Mutations in an antibody Fv designed against a DUF2188 domain-containing protein

Target sequence: MSIFATITDLSSGEVIERLGPFESATEGRTACAKAAGAVLMWQRAGYSWEAKEGGRVYQVPRDTVLEPEQE

Starting Fv, numbered sequentially along each chain: VH: QVQLVESGGGVVQPGRSLRLSCAASGFTFSSYDMHWIRQSPGKGLEWVAIIFFLENIKYYADSVKGRFTISRDNSKNTLYLQMNSLRAEDTAVYYCAKNLKVPGFFGFYMDVWGQGTTVTVSS VL: DIQMTQSPSTLSTSVGDRVTITCRASQSISSNLAWYQQKPGKAPKLLIYKASTLQSGVPSRFSGSGSGTEFTLTISSLQPDDFATYYCQQDYDGITFGQGTKLEIK

The predicted pose of the binder on its target:
């Protein structure tokens, strides 16, 4: 399973960077915390995890249990 | 100025397939998550699917999972919904919608909707 | 799945009235809630997101409040243009809509 994290500039809404691939949302969130250099406060948003820190938004898609297209 | 226009609806028998299209204009289509939502007299508004703007990550409502496929073609500014194995309960007006993007916010809300295309599945 | 239940299902009211519509979630959804307005033959229009933030271009007579499991949409002085059906929608876990509240002329 391949998951990518997205880092977005808070003020403009533009994508700064993508991290990945990861095998799980947990790996993605860990990588985001390393990139931020800070503890991230994650919240659910639909089918994603999202956190705000240091003028950036971090988004990680949630793990898809039995998602047919991602085998 | 931001505009979404759905097409491809029609009347079909159960078990058949349809492909819906949503033509986008007035914004940078490739930078936005996109949704399909449907509405029927009996069930009201029902979210159907989302496609993330990159990596083609997709999620579906349980009622359509395995039968419907959301996809996009960024070069044509077009969103698609392939609907297979249609059932009577899939009868609805289908809307495409753009996800809201504003500074200081995160979430999944639909700020621009198309006018809808009608799918009728009946014997 | 998080179920969203609106009340009342139908509200008969008059121009100038203060209107309150309620949406309840089957579990806490923090402030992850939006309100939409829909008129017959039209697509829904986003009014409020994140429980209380007014969408651009929406009249200030609309307001939203609440967090956790109970949310309200308030119209401070009803105008003729406000007769419509209103839907809440959560995005805390998945995406689900309430069944709608129809606001009718008395």
């Amino acid at each position: 399973m391949s998951i990518f994290a997205t880092i977005t500039d808070l003020s403009s809404g533009e994508v700064i960077e993508r991290l990945g691939p990861f095998e799980s949302a947990t790996e993605g969130r860990t990588a985001c915390a390393k990139a931020a250099g800070a503890v991230l406060m994650w919240q659910r948003a639909g089918y994603s995890w999202e956190a705000k820190e240091g003028g950036r938004v971090y988004q990680v898609p949630r793990d898809t249990v039995l998602e047919p297209e991602q085998e | 100025q931001v505009q979404l226009v759905e097409s491809g609806g029609g009347v079909v028998q159960p078990g058949r397939s349809l492909r819906l299209s949503c033509a986008a204009s007035g914004f940078t289509f490739s930078s936005y998550d996109m949704h399909w939502i449907r509405q029927s007299p009996g069930k009201g508004l029902e979210w159907v699917a989302i496609i993330f703007f990159l990596e083609n990550i997709k999620y579906y409502a349980d009622s359509v999972k395995g039968r419907f496929t959301i996809s996009r073609d960024n070069s044509k500014n077009t969103l698609y919904l392939q609907m297979n194995s249609l059932r009577a309960e899939d009868t609805a007006v289908y809307y495409c919608a753009k996800n809201l993007k504003v500074p200081g916010f995160f979430g999944f809300y639909m700020d621009v909707w198309g006018q809808g295309t009608t799918v009728t599945v009946s014997s | 799945d998080i179920q969203m239940t609106q009340s009342p299902s139908t509200l008969s009211t008059s121009v100038g009235d203060r209107v309150t519509i309620t949406c309840r979630a089957s579990q806490s959804i923090s402030s992850n809630l939006a309100w939409y307005q829909q008129k017959p033959g039209k697509a829904p229009k986003l009014l409020i997101y994140k429980a209380s933030t007014l969408q651009s271009g929406v009249p200030s007579r609309f307001s939203g409040s609440g967090s956790g499991t109970e949310f309200t949409l308030t119209i401070s002085s009803l105008q003729p243009d406000d007769f419509a059906t209103y839907y809440c929608q959560q995005d805390y876990d998945g995406i689900t809509f309430g069944q709608g509240t129809k606001l009718e002329i008395k």

All structures and binding outcomes described here are computed predictions, not measurements.

The first mutant carries light-chain I95L in CDR-L3. Its parent, the starting design, cannot be placed on the target with confidence, so I95 has no assignable contacts. The mutant is predicted to match the parent. Its placement is equally uncertain, and rearranging the branching of this hydrophobic side chain makes no evident difference.

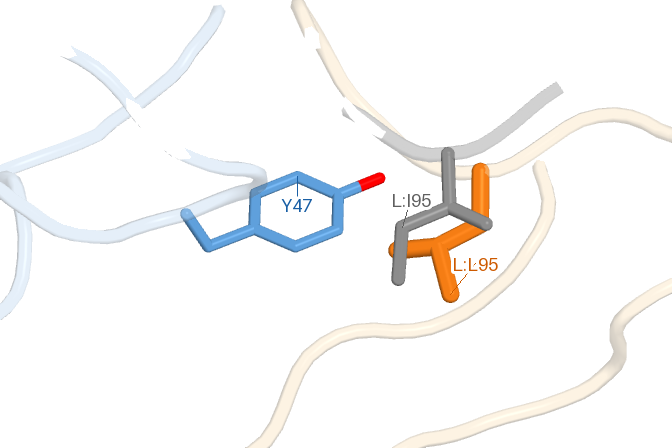
Light-chain I95L with target Y47, showing the old side chain in gray, the new one in orange and the target in blue. Each close-up shows one of several predicted models, with close polar atoms joined by dashes; the text goes by what most predictions agree on, which may be fewer bonds.

Heavy-chain G107V adds a branched side chain to a CDR-H3 glycine whose partners are unknown. Against the parent, predicted binding is about a tie. The complex stays unresolved, with no sign that the added bulk helps or hinders.

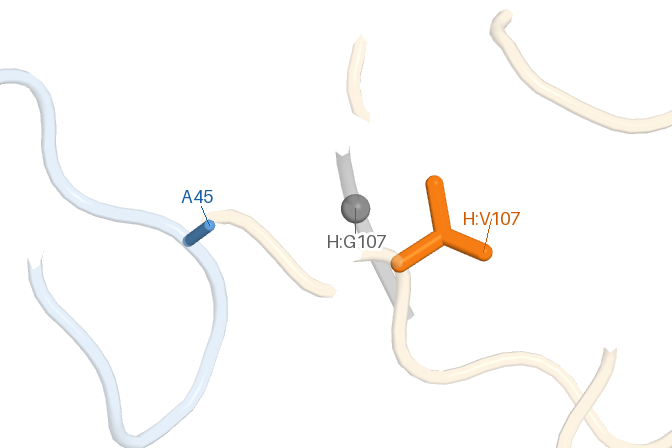
Heavy-chain G107V with target A45.

Heavy-chain L54D replaces a CDR-H2 leucine, also without reliable contacts, with a short acidic residue. With D54 in place, the target is predicted to be engaged worse than by the parent. No trustworthy pose emerges, but the loss of hydrophobic surface is a possible cause.

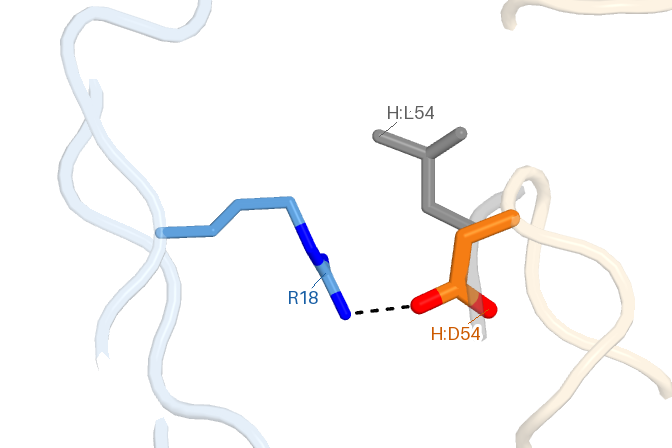
Heavy-chain L54D with target R18.

Heavy-chain Y59H exchanges an unplaced CDR-H2 tyrosine for a smaller, more polar ring. This mutant is predicted to underperform the parent. Histidine lacks the reach and hydroxyl of tyrosine, though the model is too uncertain to show whether either matters.

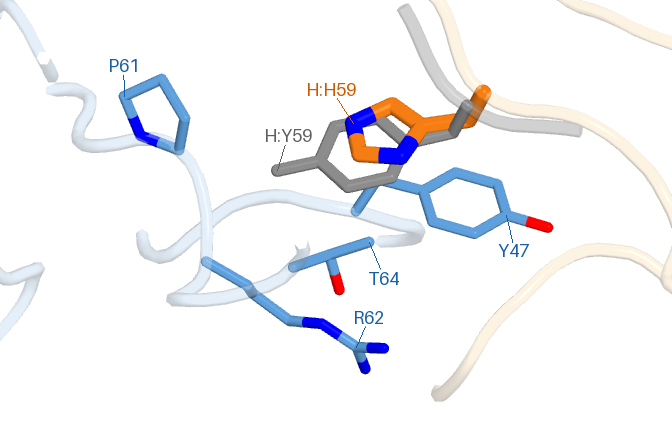
Heavy-chain Y59H with target Y47, P61, R62 and T64.

Light-chain D91Y puts an aromatic ring in place of a CDR-L3 aspartate with no defined partner. In predicted binding, mutant and parent come out roughly level. The Fv still lacks a dependable placement, leaving no contacts to explain this tolerance.

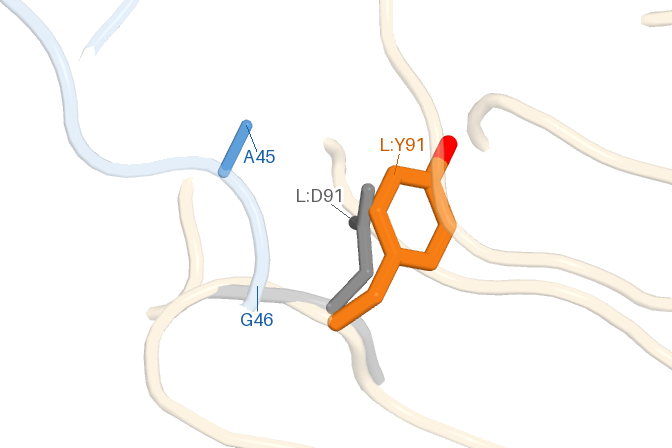
Light-chain D91Y with target A45 and G46.

Heavy-chain F53Y adds a hydroxyl to a CDR-H2 phenylalanine whose surroundings are uncertain. With Y53, the Fv is expected to engage the target about as well as the parent does. The pose remains doubtful, and keeping the ring may explain the lack of change.

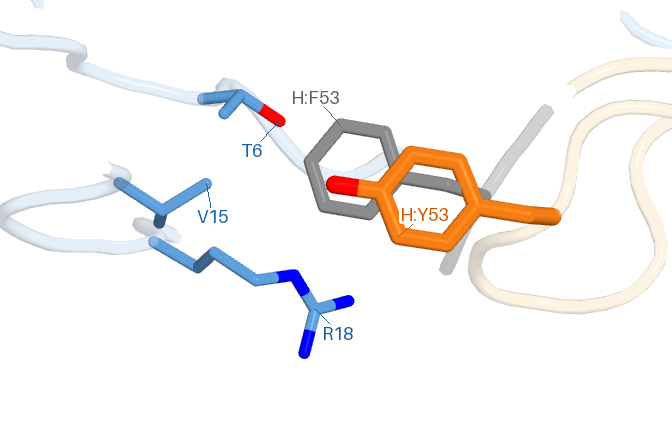
Heavy-chain F53Y with target T6, V15 and R18.

Heavy-chain F108Y makes the same exchange in CDR-H3, again at a residue without established contacts. The mutant is predicted to match the parent. It too has no secure pose, and the extra hydroxyl brings no apparent benefit.

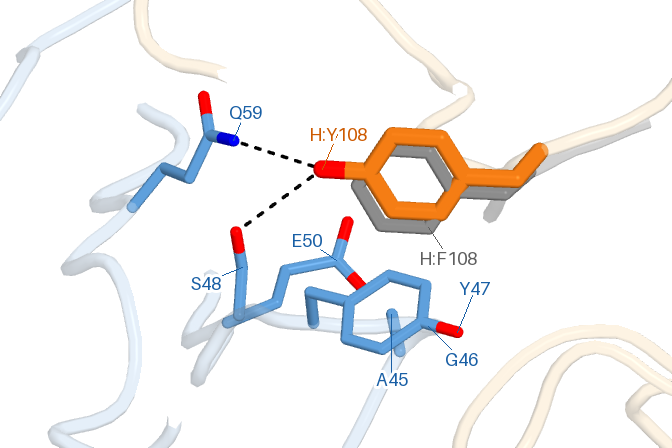
Heavy-chain F108Y with target A45, G46, Y47, S48, E50 and Q59.

Light-chain N32D turns a CDR-L1 asparagine, whose neighbors cannot be assigned, into an acid of similar shape. Predicted binding gives the advantage to the parent. The new charge or the lost amide donor could be responsible, but the unresolved complex cannot distinguish them.

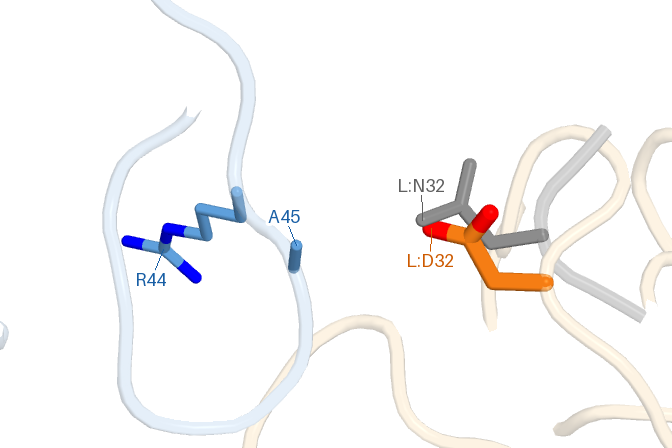
Light-chain N32D with target R44 and A45.

Heavy-chain F52S reduces an unplaced CDR-H2 phenylalanine to a small polar residue. With S52, modelled engagement of the target is poorer than the parent's. No reliable contacts appear, though removing the ring plausibly costs packing surface or support for the loop.

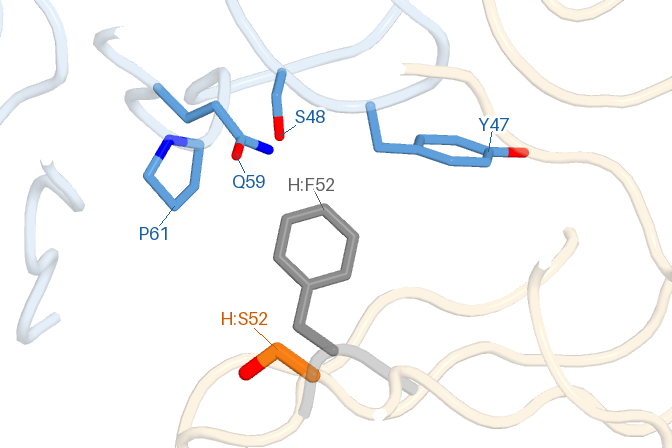
Heavy-chain F52S with target Y47, S48, Q59 and P61.

Heavy-chain L54W enlarges the CDR-H2 leucine, still without known partners, to tryptophan. The mutant is predicted to underperform the parent, and its placement is uncertain. Since both a small acid and a large aromatic fare worse, the position may prefer a medium-sized aliphatic residue.

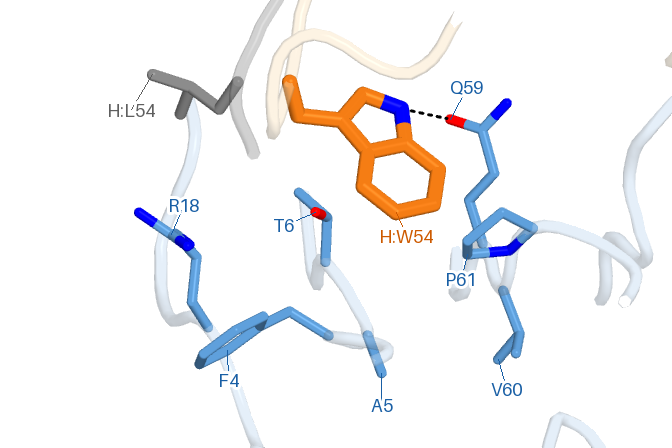
Heavy-chain L54W with target F4, A5, T6, R18, Q59 and P61.

Heavy-chain I57M replaces a CDR-H2 isoleucine, which has no assignable contacts, with an unbranched side chain. Here the predicted advantage in binding goes to the mutant. The complex now adopts a confident pose, with M57 resting against target I3, F4 and P61. Longer and more flexible than isoleucine, methionine probably reaches and conforms to this nonpolar patch more easily. This mutant becomes the parent.

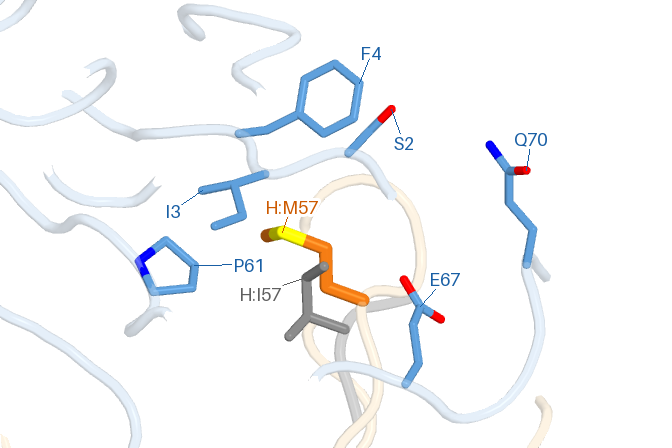
Heavy-chain I57M with target I3, F4 and P61.

Heavy-chain P103Y alters a CDR-H3 proline that lies against target S12 and G13. With Y103 in place, the target is predicted to be engaged worse than by the parent. The pose is no longer reliable. Tyrosine may be too bulky for this loop of small target residues, or CDR-H3 may need the backbone constraint of proline.

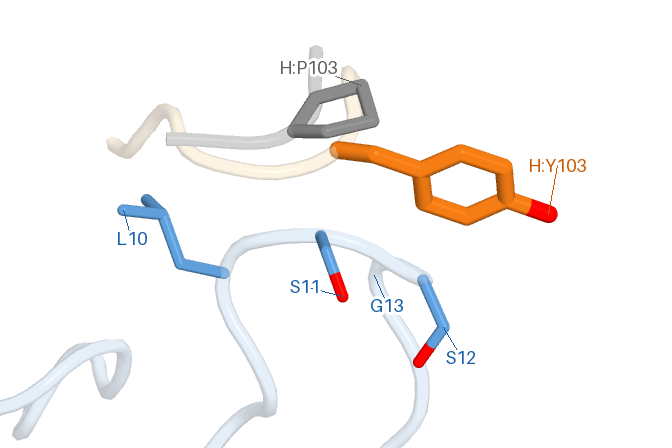
Heavy-chain P103Y with target L10, S11, S12 and G13.

Heavy-chain F106V shrinks a CDR-H3 residue that contacts target E50, V57 and Q59. The mutant is predicted to outperform the parent by a wide margin. V106 keeps E50 and Q59, trades V57 for target A45, and hydrogen bonds to E50 through its backbone. Elsewhere, heavy-chain P103 gains target S11 and light-chain Y92 forms a backbone-to-backbone hydrogen bond with target G46, while light-chain D93 loses its salt bridge to target R44. Valine seemingly lets the loop settle closer to the target strands while still supplying packing surface. This mutant, carrying I57M+F106V, becomes the parent.

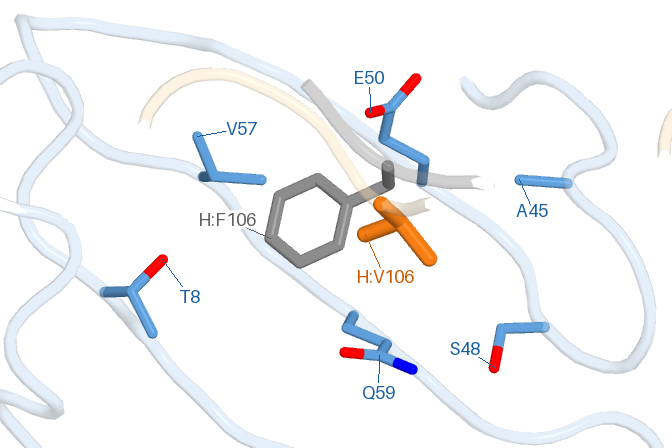
Heavy-chain F106V with target A45, S48, E50, V57 and Q59.

Light-chain D93S neutralizes a CDR-L3 aspartate that lies against target R44 and forms a salt bridge with target R62. Predicted binding strongly favors the parent. The mutant cannot be placed with confidence. Serine has no charge to pair with either arginine, suggesting that the carboxylate helps anchor the light chain.

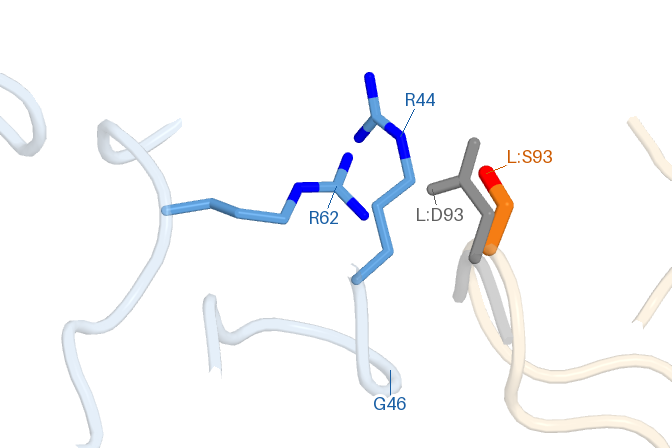
Light-chain D93S laid onto the parent's pose, with target R44, G46 and R62.

Heavy-chain P103F changes the proline that now touches target S11, S12 and G13. With F103, the target is predicted to be engaged far worse than by the parent. The ring retains S12 and G13 but not S11. The backbone hydrogen bonds from heavy-chain G104 to target L10 and from light-chain Y92 to target G46 disappear, as does the contact of heavy-chain V106 with target A45. Light-chain D93 regains its salt bridge to target R44, which does not compensate. As with tyrosine, added bulk or lost rigidity probably disturbs the seating of CDR-H3.

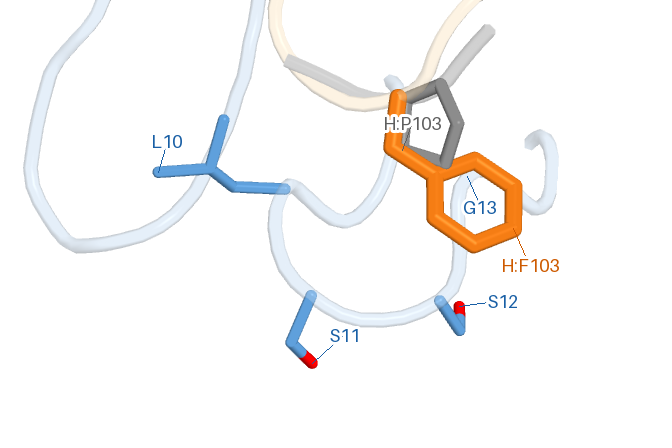
Heavy-chain P103F with target L10, S11, S12 and G13.

Heavy-chain V106A trims the valine that sits against target A45, E50 and Q59. The mutant is predicted to fall far short of the parent. A106 keeps the contact and backbone hydrogen bond with E50 but loses A45 and Q59. Heavy-chain F53 gains target V15, while light-chain Y92 loses its hydrogen bond to target G46. Alanine appears too small to fill a site for which phenylalanine appears too large.

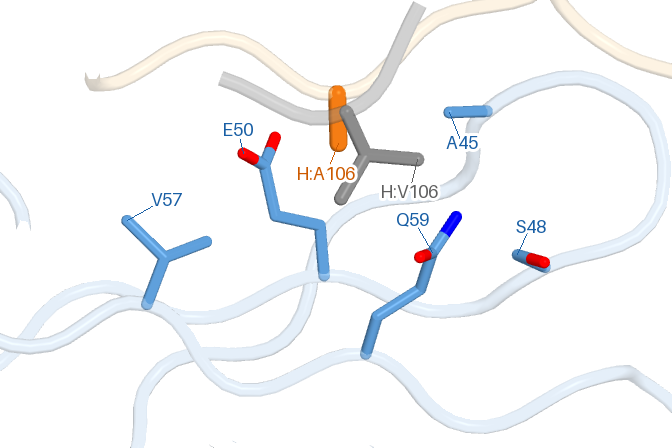
Heavy-chain V106A with target A45, S48, E50, V57 and Q59.

The best design is heavy-chain I57M+F106V, which has a confidently modelled interface and is predicted to bind far better than the starting Fv.

Final Fv: VH: QVQLVESGGGVVQPGRSLRLSCAASGFTFSSYDMHWIRQSPGKGLEWVAIIFFLENMKYYADSVKGRFTISRDNSKNTLYLQMNSLRAEDTAVYYCAKNLKVPGFVGFYMDVWGQGTTVTVSS VL: DIQMTQSPSTLSTSVGDRVTITCRASQSISSNLAWYQQKPGKAPKLLIYKASTLQSGVPSRFSGSGSGTEFTLTISSLQPDDFATYYCQQDYDGITFGQGTKLEIK

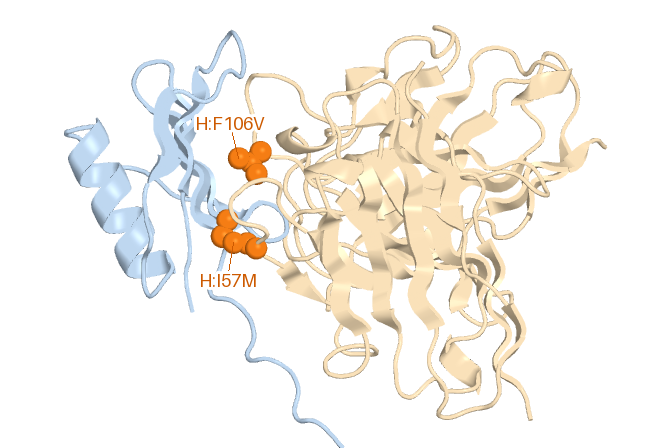
The final complex, with the target in pale blue, the Fv in pale orange and the mutated side chains as orange spheres.

The predictions favor nonpolar side chains of carefully matched size, supported by backbone hydrogen bonds and an acidic anchor. In CDR-H2, they favor a flexible methionine at heavy-chain 57 against target I3, F4 and P61. Nearby, heavy-chain L54 covers target F4, A5, T6 and R18, heavy-chain F52 meets target Y47 and P61, and heavy-chain Y59 packs against target Y47 and R62 while hydrogen bonding to the R62 backbone. Leucine and the two large aromatics are preferred to the replacements tried, although those comparisons predate a reliable pose.

In CDR-H3, the predictions favor proline at heavy-chain 103 against target S11 to G13 and valine at heavy-chain 106 against target A45, E50 and Q59. Between them, heavy-chain G104 hydrogen bonds to target L10 and K52, and beyond them heavy-chain F108 covers target A45 to S48. In CDR-L3, light-chain D91, Y92 and G94 make backbone hydrogen bonds with target G46, and an acid is favored at light-chain 93 beside target R44 and R62.

The models disfavor aromatics at heavy-chain 103, a residue as large as phenylalanine or as small as alanine at heavy-chain 106, and loss of the charge at light-chain 93. With less certainty, they also disfavor aspartate or tryptophan at heavy-chain 54, smaller polar residues at heavy-chain 52 and 59, and aspartate at light-chain 32.